A nanobody against a DUF4416 family protein

A phenylalanine sits among the lysines of a helical face on the target, a DUF4416 family protein from Aquificota, and the starting nanobody is modelled with both CDR and framework side chains against its ring. None of these binders has been made or assayed, so every structure and every effect on binding is a prediction.

Target sequence: MKSLLLFALMWKDKENLEKVENHLKKFYGQFLIETAPFELPYSKYYFEEMGYPLFKKFVAVNYLTTHLNLANIKKHCMFIEDKYRNNRNRTVNIDPILVDEEKVLVATKKYRGNRIQIDKDIFVEIELWYHDKEFKSFLWTYLDYKENTEFFKKARKLLKKLKKEGKTS

Starting nanobody: EVQLVESGGGLVQPGGSLRLSCAASGRASSIFLAGWFRQAPGQEREFVALIVSFLGKTDYSDSAKGRFTISRDNAKNTVYLQMNSLKPEDTGVYFCAANLYRGEAGPYWGQGTQVTVSS

The predicted pose of the binder on its target:
Amino acid sequence: MKSLLLFALMWKDKENLEKVENHLKKFYGQFLIETAPFELPYSKYYFEEMGYPLFKKFVAVNYLTTHLNLANIKKHCMFIEDKYRNNRNRTVNIDPILVDEEKVLVATKKYRGNRIQIDKDIFVEIELWYHDKEFKSFLWTYLDYKENTEFFKKARKLLKKLKKEGKTS
Amino acid sequence: EVQLVESGGGLVQPGGSLRLSCAASGRASSIFLAGWFRQAPGQEREFVALIVSFLGKTDYSDSAKGRFTISRDNAKNTVYLQMNSLKPEDTGVYFCAANLYRGEAGPYWGQGTQVTVSS
């Protein structure tokens, strides 16, 4: 069961974003599609650590994997974040996302009651589900995911194309 | 409990070589992600090298490229940093960081090993 790898990237300043993007491309492949950057609304949690303003985007990479690998990819994302910390604070936040034909999954370290543990201190949350030709949201779905369902639909279409081409291991 | 133990540091003349080792002890599962960082006195810790086993890929800082090689010995659950053509600016404490299959979400860190490059 194959999924397309995406990343949610959040940053304050473009220099470290560019370094992170180059790292991700080296390890996972070229970016196939991405959203335009959008400004993050106020977040006490992120603004206290990373400063403001913060910008975010979604990117899809040319890499197919399975749900079994999501926790390992999250650990790699955390390692990359650590590489570019400034005074112990992250300068880029990297959340790995899997899109399969039916759902959008994000990995996180933060527990909430709707999240399922997939490794020690790593949880998965379903953000969107594909029903009636559209990605539908849940009560807990983050606003930026709700506002970008067309992007995730494009990612789903890319997944189906790549699976037919047999470019996965 | 899993611990990372670095070894191989020491005093070496400019142009010399050292091989650092980072071994996972205890009931450790396999290392799949590992890196080396270094810290000189009065400076922030900086990235040196990274290996990601499930991708079969490595990465290096600009200062390390062409001189240092990171590798992994699966059987020994050990990561190495081969450092050649050492320069005084390579002096510092070298830290290993590693993630293990089914281990903690964040990396385990070693205590560091001193590398001193001086004539």

Numbering is sequential along each chain and follows no antibody scheme. The phenylalanine is target Phe79. Each mutant is built on the best design so far, called the parent, and compared with it.

The T58Y mutant should bind about as well as the parent, so the change is not kept. Binder Thr58 in CDR2 hydrogen-bonds to target Lys26 through its backbone, and tyrosine does the same. That is probably why the side chain matters little here.

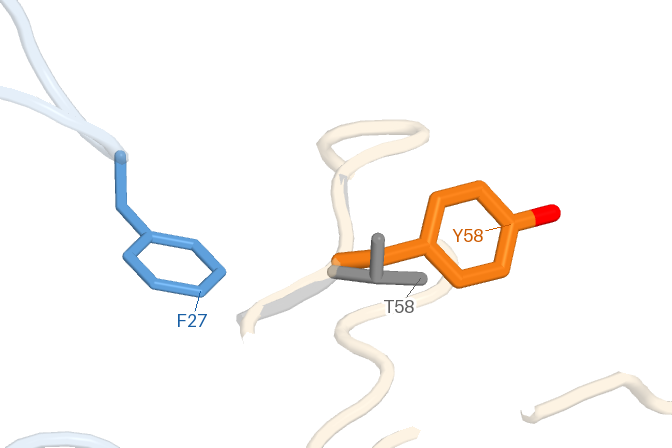
T58Y near target Phe27, with the old side chain in gray, the new one in orange and the target in blue. These views use one predicted model apiece and draw its polar contacts as dashes; the text goes by what most predictions agree on, which may be fewer bonds.

Against the parent, the L55I, D59I, Y101A mutant loses heavily on predicted affinity. It has no reliable pose, leaving only the old contacts as clues. Binder Leu55 lies against target Phe27, Tyr28 and Tyr63, Asp59 forms salt bridges with target Lys26 and Lys83, and Tyr101 rests on target Asn72. Losing the charge, losing the ring or reshaping the leucine could each contribute.

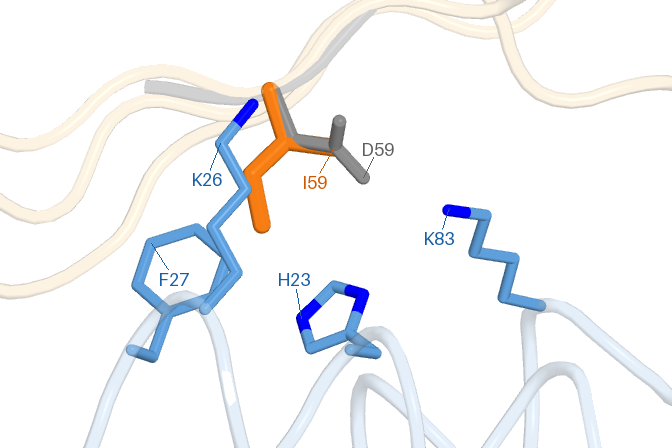
D59I laid onto the parent's pose, with target His23, Lys26, Phe27 and Lys83.

Combining A34M, N99L and E104S is predicted to hurt binding badly, and no dependable complex emerges. In the parent, binder Ala34 grazes target Phe79, Asn99 lies against target Lys75, and Glu104 pairs with target Lys120. Serine cannot keep that salt bridge and methionine needs more room than alanine, but the effects cannot be separated.

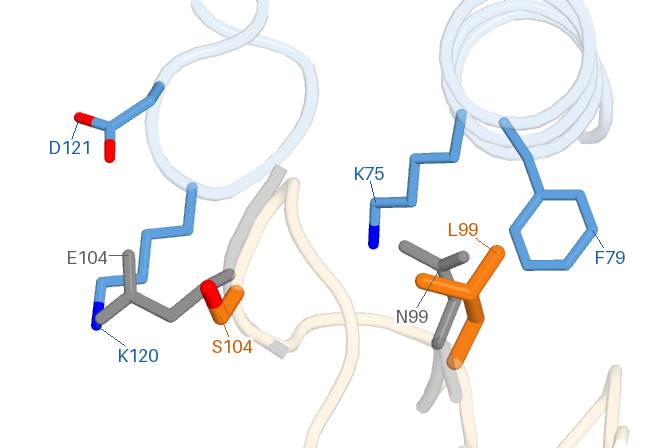
N99L and E104S with target Lys75, Phe79, Lys120 and Asp121.

The F32Y, D59P, E104R mutant should bind far less avidly than the parent, and its placement is uncertain. It adds a hydroxyl to the binder ring that meets target Asn72 and Lys75, and removes acids that pair with target lysines. Proline may also strain CDR2, and arginine may be repelled by target Lys120.

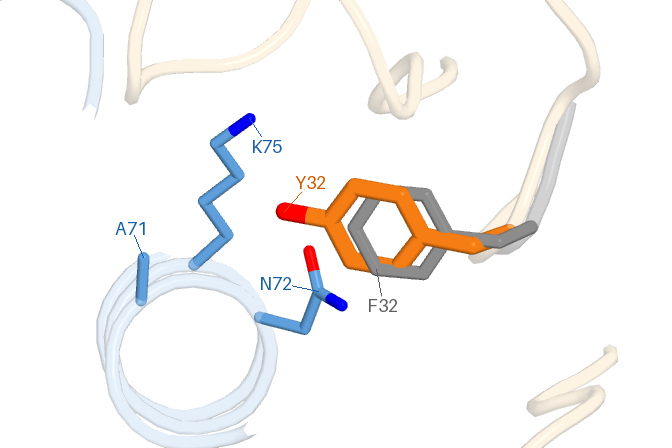
F32Y laid onto the parent's pose, with target Ala71, Asn72 and Lys75.

On its own, D59Y loses to the parent by a wide margin in predicted affinity. Tyrosine cannot replace the salt bridges from binder Asp59 to target Lys26 and Lys83, and the mutant finds no convincing pose. This parent seems to depend on that charge pairing.

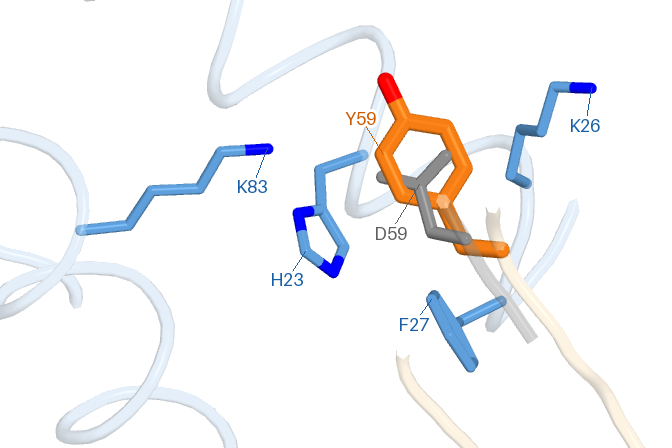
D59Y with target His23, Lys26, Phe27 and Lys83.

Together, L50Q, F54Q and T58F are expected to weaken binding greatly, and they leave the pose unresolved. In the parent, binder Leu50 touches target Phe27 and Phe79, while Phe54 covers target Asn72 and Ile73. Polar glutamines probably suit these largely nonpolar contacts poorly, though no single change can be blamed.

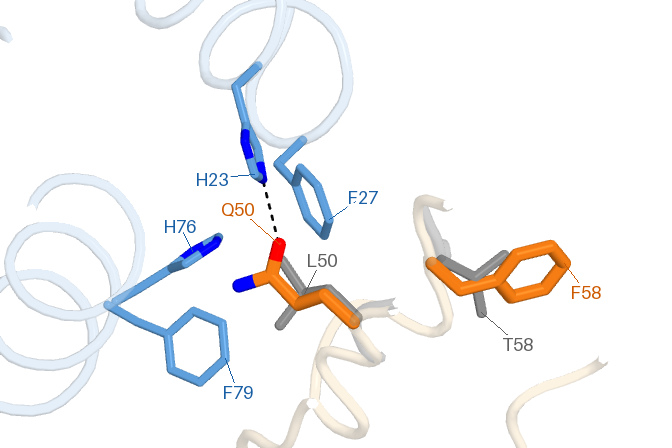
L50Q and T58F with target His23, Phe27, His76 and Phe79.

The A34V mutant should bind much as the parent does, and it is not carried forward. Valine gives up the glancing contact between binder Ala34 and target Phe79. Elsewhere, binder Gly103 gains a backbone hydrogen bond to target Asp119 and Ala105 meets target Met78, with no evident net benefit.

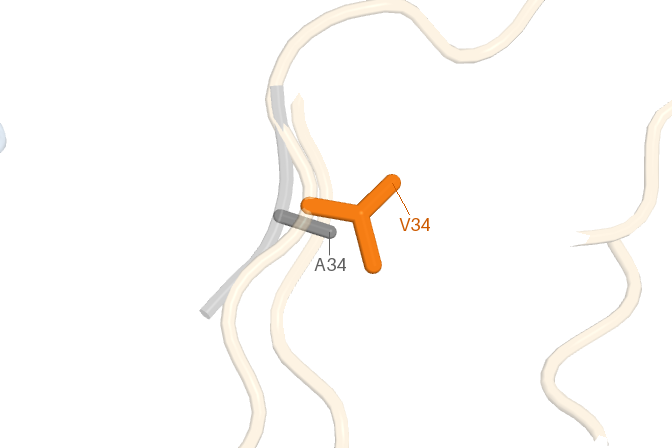
A34V, with no target residue close enough to draw.

Against the parent, L33R falls far behind on predicted affinity. Binder Leu33 in CDR1 nestles against target His76 and Phe79, whereas the arginine mutant cannot be placed reliably. A long cation is probably unwelcome at a nonpolar contact flanked by lysines.

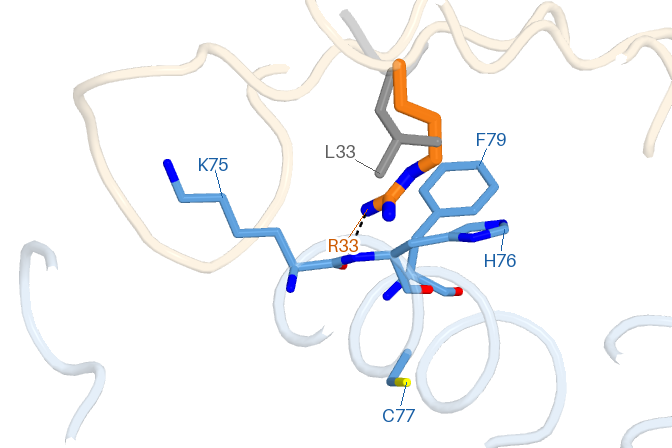
L33R with target Lys75, His76, Cys77 and Phe79.

The CDR3 changes N99Y, G106Y and P107A help predicted binding, and this mutant becomes the parent. Where binder Asn99 lies against target Lys75 alone, Tyr99 also reaches Met78 and Phe79, good partners for an aromatic ring. Binder Tyr106 only brushes target Met78, as the glycine does, and Ala107 loses proline's light touch on target Asp82. The backbone bond from binder Thr58 to target Lys26 also goes. The contacts point toward Tyr99, but this mutant does not isolate it.

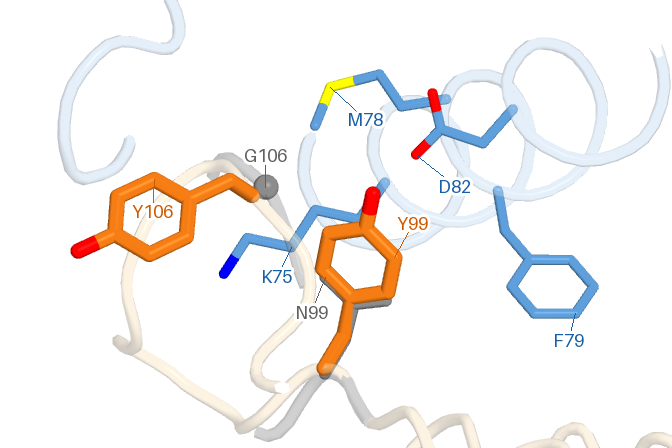
N99Y and G106Y with target Lys75, Met78, Phe79 and Asp82.

The L50N, G103R, A105S mutant should bind less avidly than the parent and is dropped. Binder Asn50 keeps leucine's contact with target Phe79 but loses Phe27. Ser105 stays on target Ile122 but lacks alanine's contact with Asp121 and its backbone hydrogen bond to Lys109. Arg103 preserves glycine's backbone bond to target Lys75, so the other two changes are the likelier causes.

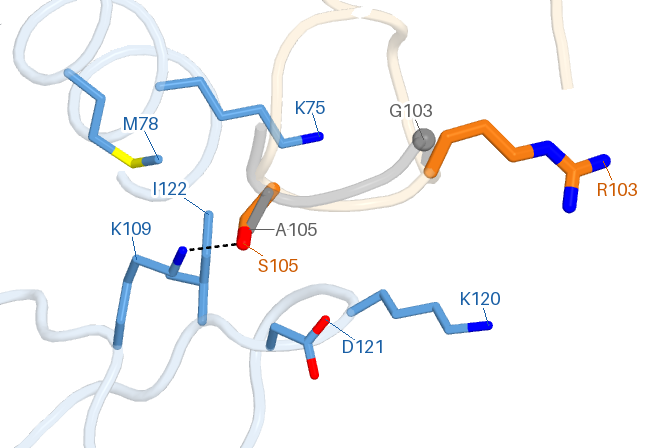
A105S and G103R with target Lys75, Met78, Lys109, Lys120, Asp121 and Ile122.

The reversion Y99N loses heavily to the parent on predicted affinity. Removing the binder ring that spans target Lys75, Met78 and Phe79 leaves no trustworthy pose. This single change suggests that Tyr99 is important, and that binder Tyr106 and Ala107 do not deliver the earlier gain by themselves.

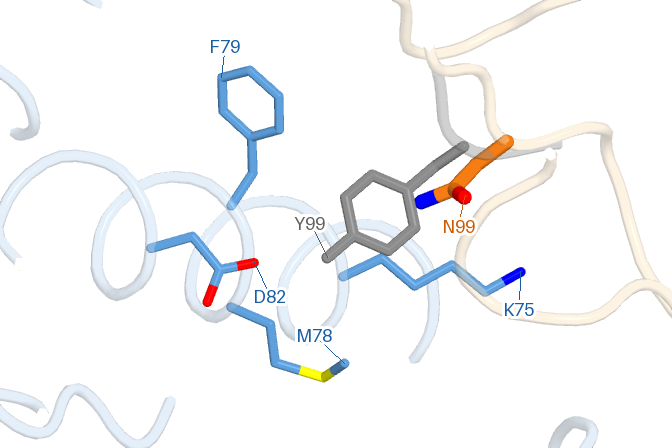
Y99N with target Lys75, Met78, Phe79 and Asp82.

At the same position, Y99S hurts predicted binding, so tyrosine stays. Serine only skims target Lys75 and Phe79. Binder Phe37 comes off target Phe79, Tyr101 comes off target Asn72, and Gly103 loses its bond to target Lys75. In exchange, binder Thr58 regains its backbone bond, Ala97 meets target Phe79 and Tyr106 settles on target Met78. Both serine and asparagine seem too small and polar to replace the ring, though the contacts do not explain why serine costs less.

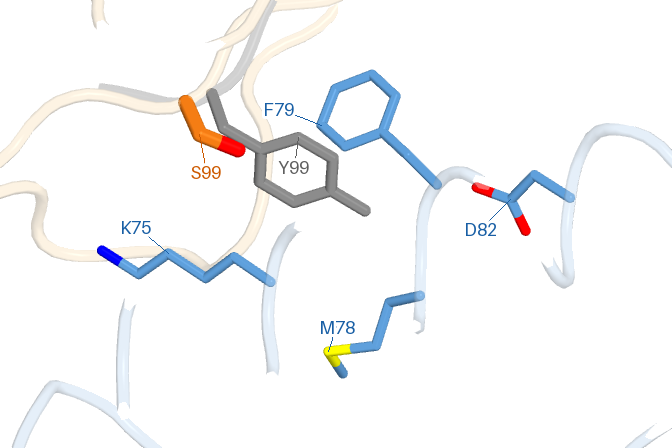
Y99S with target Lys75, Met78, Phe79 and Asp82.

The R102G mutant should bind more avidly than the parent and takes its place. With either side chain, binder position 102 in CDR3 makes only faint contact with target Lys75, Asp119 and Lys120, so the contacts do not account for the gain. Removing a positive charge near lysines may help, as may the freer backbone of glycine.

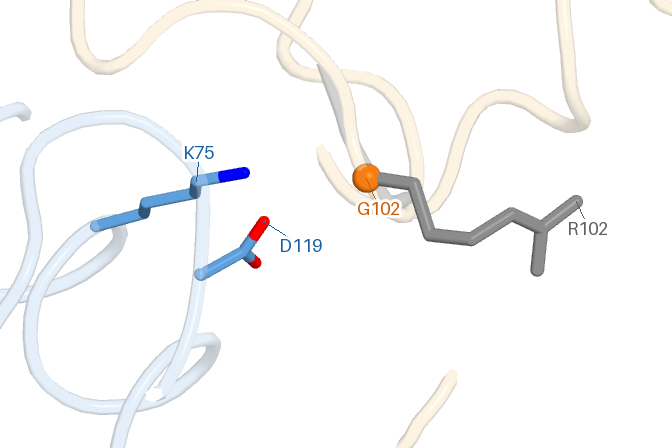
R102G with target Lys75 and Asp119.

Against the parent, the F32L, L55V, D59Y mutant wins by a large margin on predicted affinity, and all three changes are carried forward. Binder Leu32 keeps phenylalanine's contacts with target Asn72 and Lys75. Val55 holds target Phe27 and Tyr28 but no longer reaches Tyr63. Tyr59 gives up the salt bridges and lies along target His23, Lys26 and Phe27. Nearby, binder Phe54 gains target Tyr28, and Lys57 loses a hydrogen bond to the backbone of target Phe27. Since D59Y alone is very costly in the starting design, its effect seems to depend on the rest of the binder. The smaller side chains at 32 and 55 may let the loops seat better.

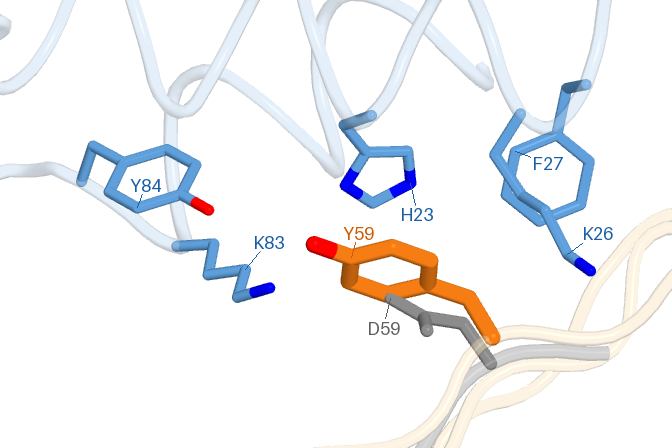
D59Y with target His23, Lys26, Phe27, Lys83 and Tyr84.

The reversion Y59D helps predicted binding and is kept. Binder Asp59 lets go of target His23, stays against Phe27 and restores the salt bridges to Lys26 and Lys83, while binder Phe54 picks up target Asn69. Aspartate thus outperforms tyrosine in both backgrounds, probably through its charge. The preceding gain therefore likely comes from F32L, L55V or both, in spite of D59Y.

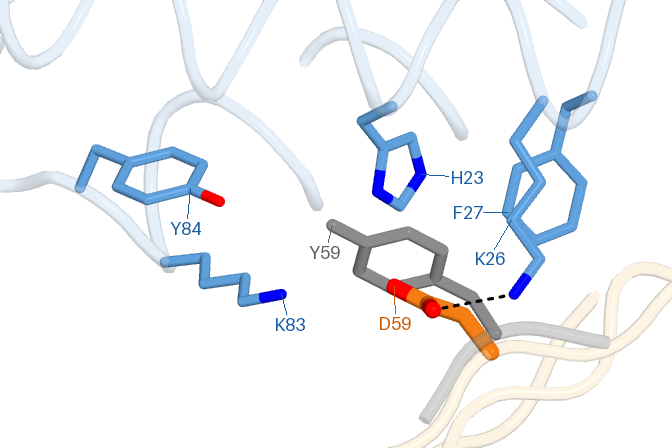
Y59D with target His23, Lys26, Phe27, Lys83 and Tyr84.

This last mutant is the best design overall. It differs from the start by F32L, L55V, N99Y, R102G, G106Y and P107A, and is predicted to bind far better, with a confidently modelled interface.

Final nanobody: EVQLVESGGGLVQPGGSLRLSCAASGRASSILLAGWFRQAPGQEREFVALIVSFVGKTDYSDSAKGRFTISRDNAKNTVYLQMNSLKPEDTGVYFCAAYLYGGEAYAYWGQGTQVTVSS

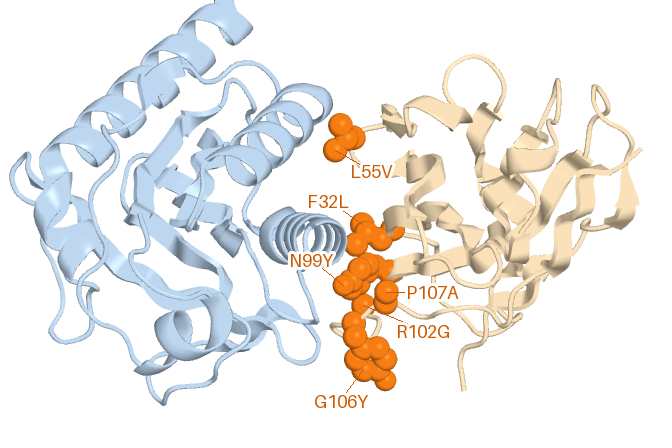
The final complex, with the target in pale blue, the binder in pale orange and side chains that differ from the start as orange spheres.

The predictions favor a binder that covers target Phe79 and Phe27 with nonpolar side chains. Binder Leu33, Leu50 and Val52 do this along with framework Phe37 and Phe47, while Phe54 extends the patch to target Tyr28 and Ile73. Among the residues tried, binder position 99 prefers tyrosine, spanning target Lys75, Met78 and Phe79. Leucine at 32 and valine at 55 are favored as a pair.

Around this patch, the predictions favor acids facing the target's lysines, most clearly binder Asp59 against Lys26 and Lys83. Binder Glu104 pairs with target Lys120, though it is never changed alone. CDR3 does best with glycine at 102, and it uses the backbone of Leu100 and Gly103 to hold target Lys75 and that of Ala105 to hold target Lys109. The binder changes to avoid are arginine at 33, a small polar residue at 99 and loss of the acid at 59. Polar replacements at 50 and 54 also look unfavorable, although that evidence comes only from combined changes.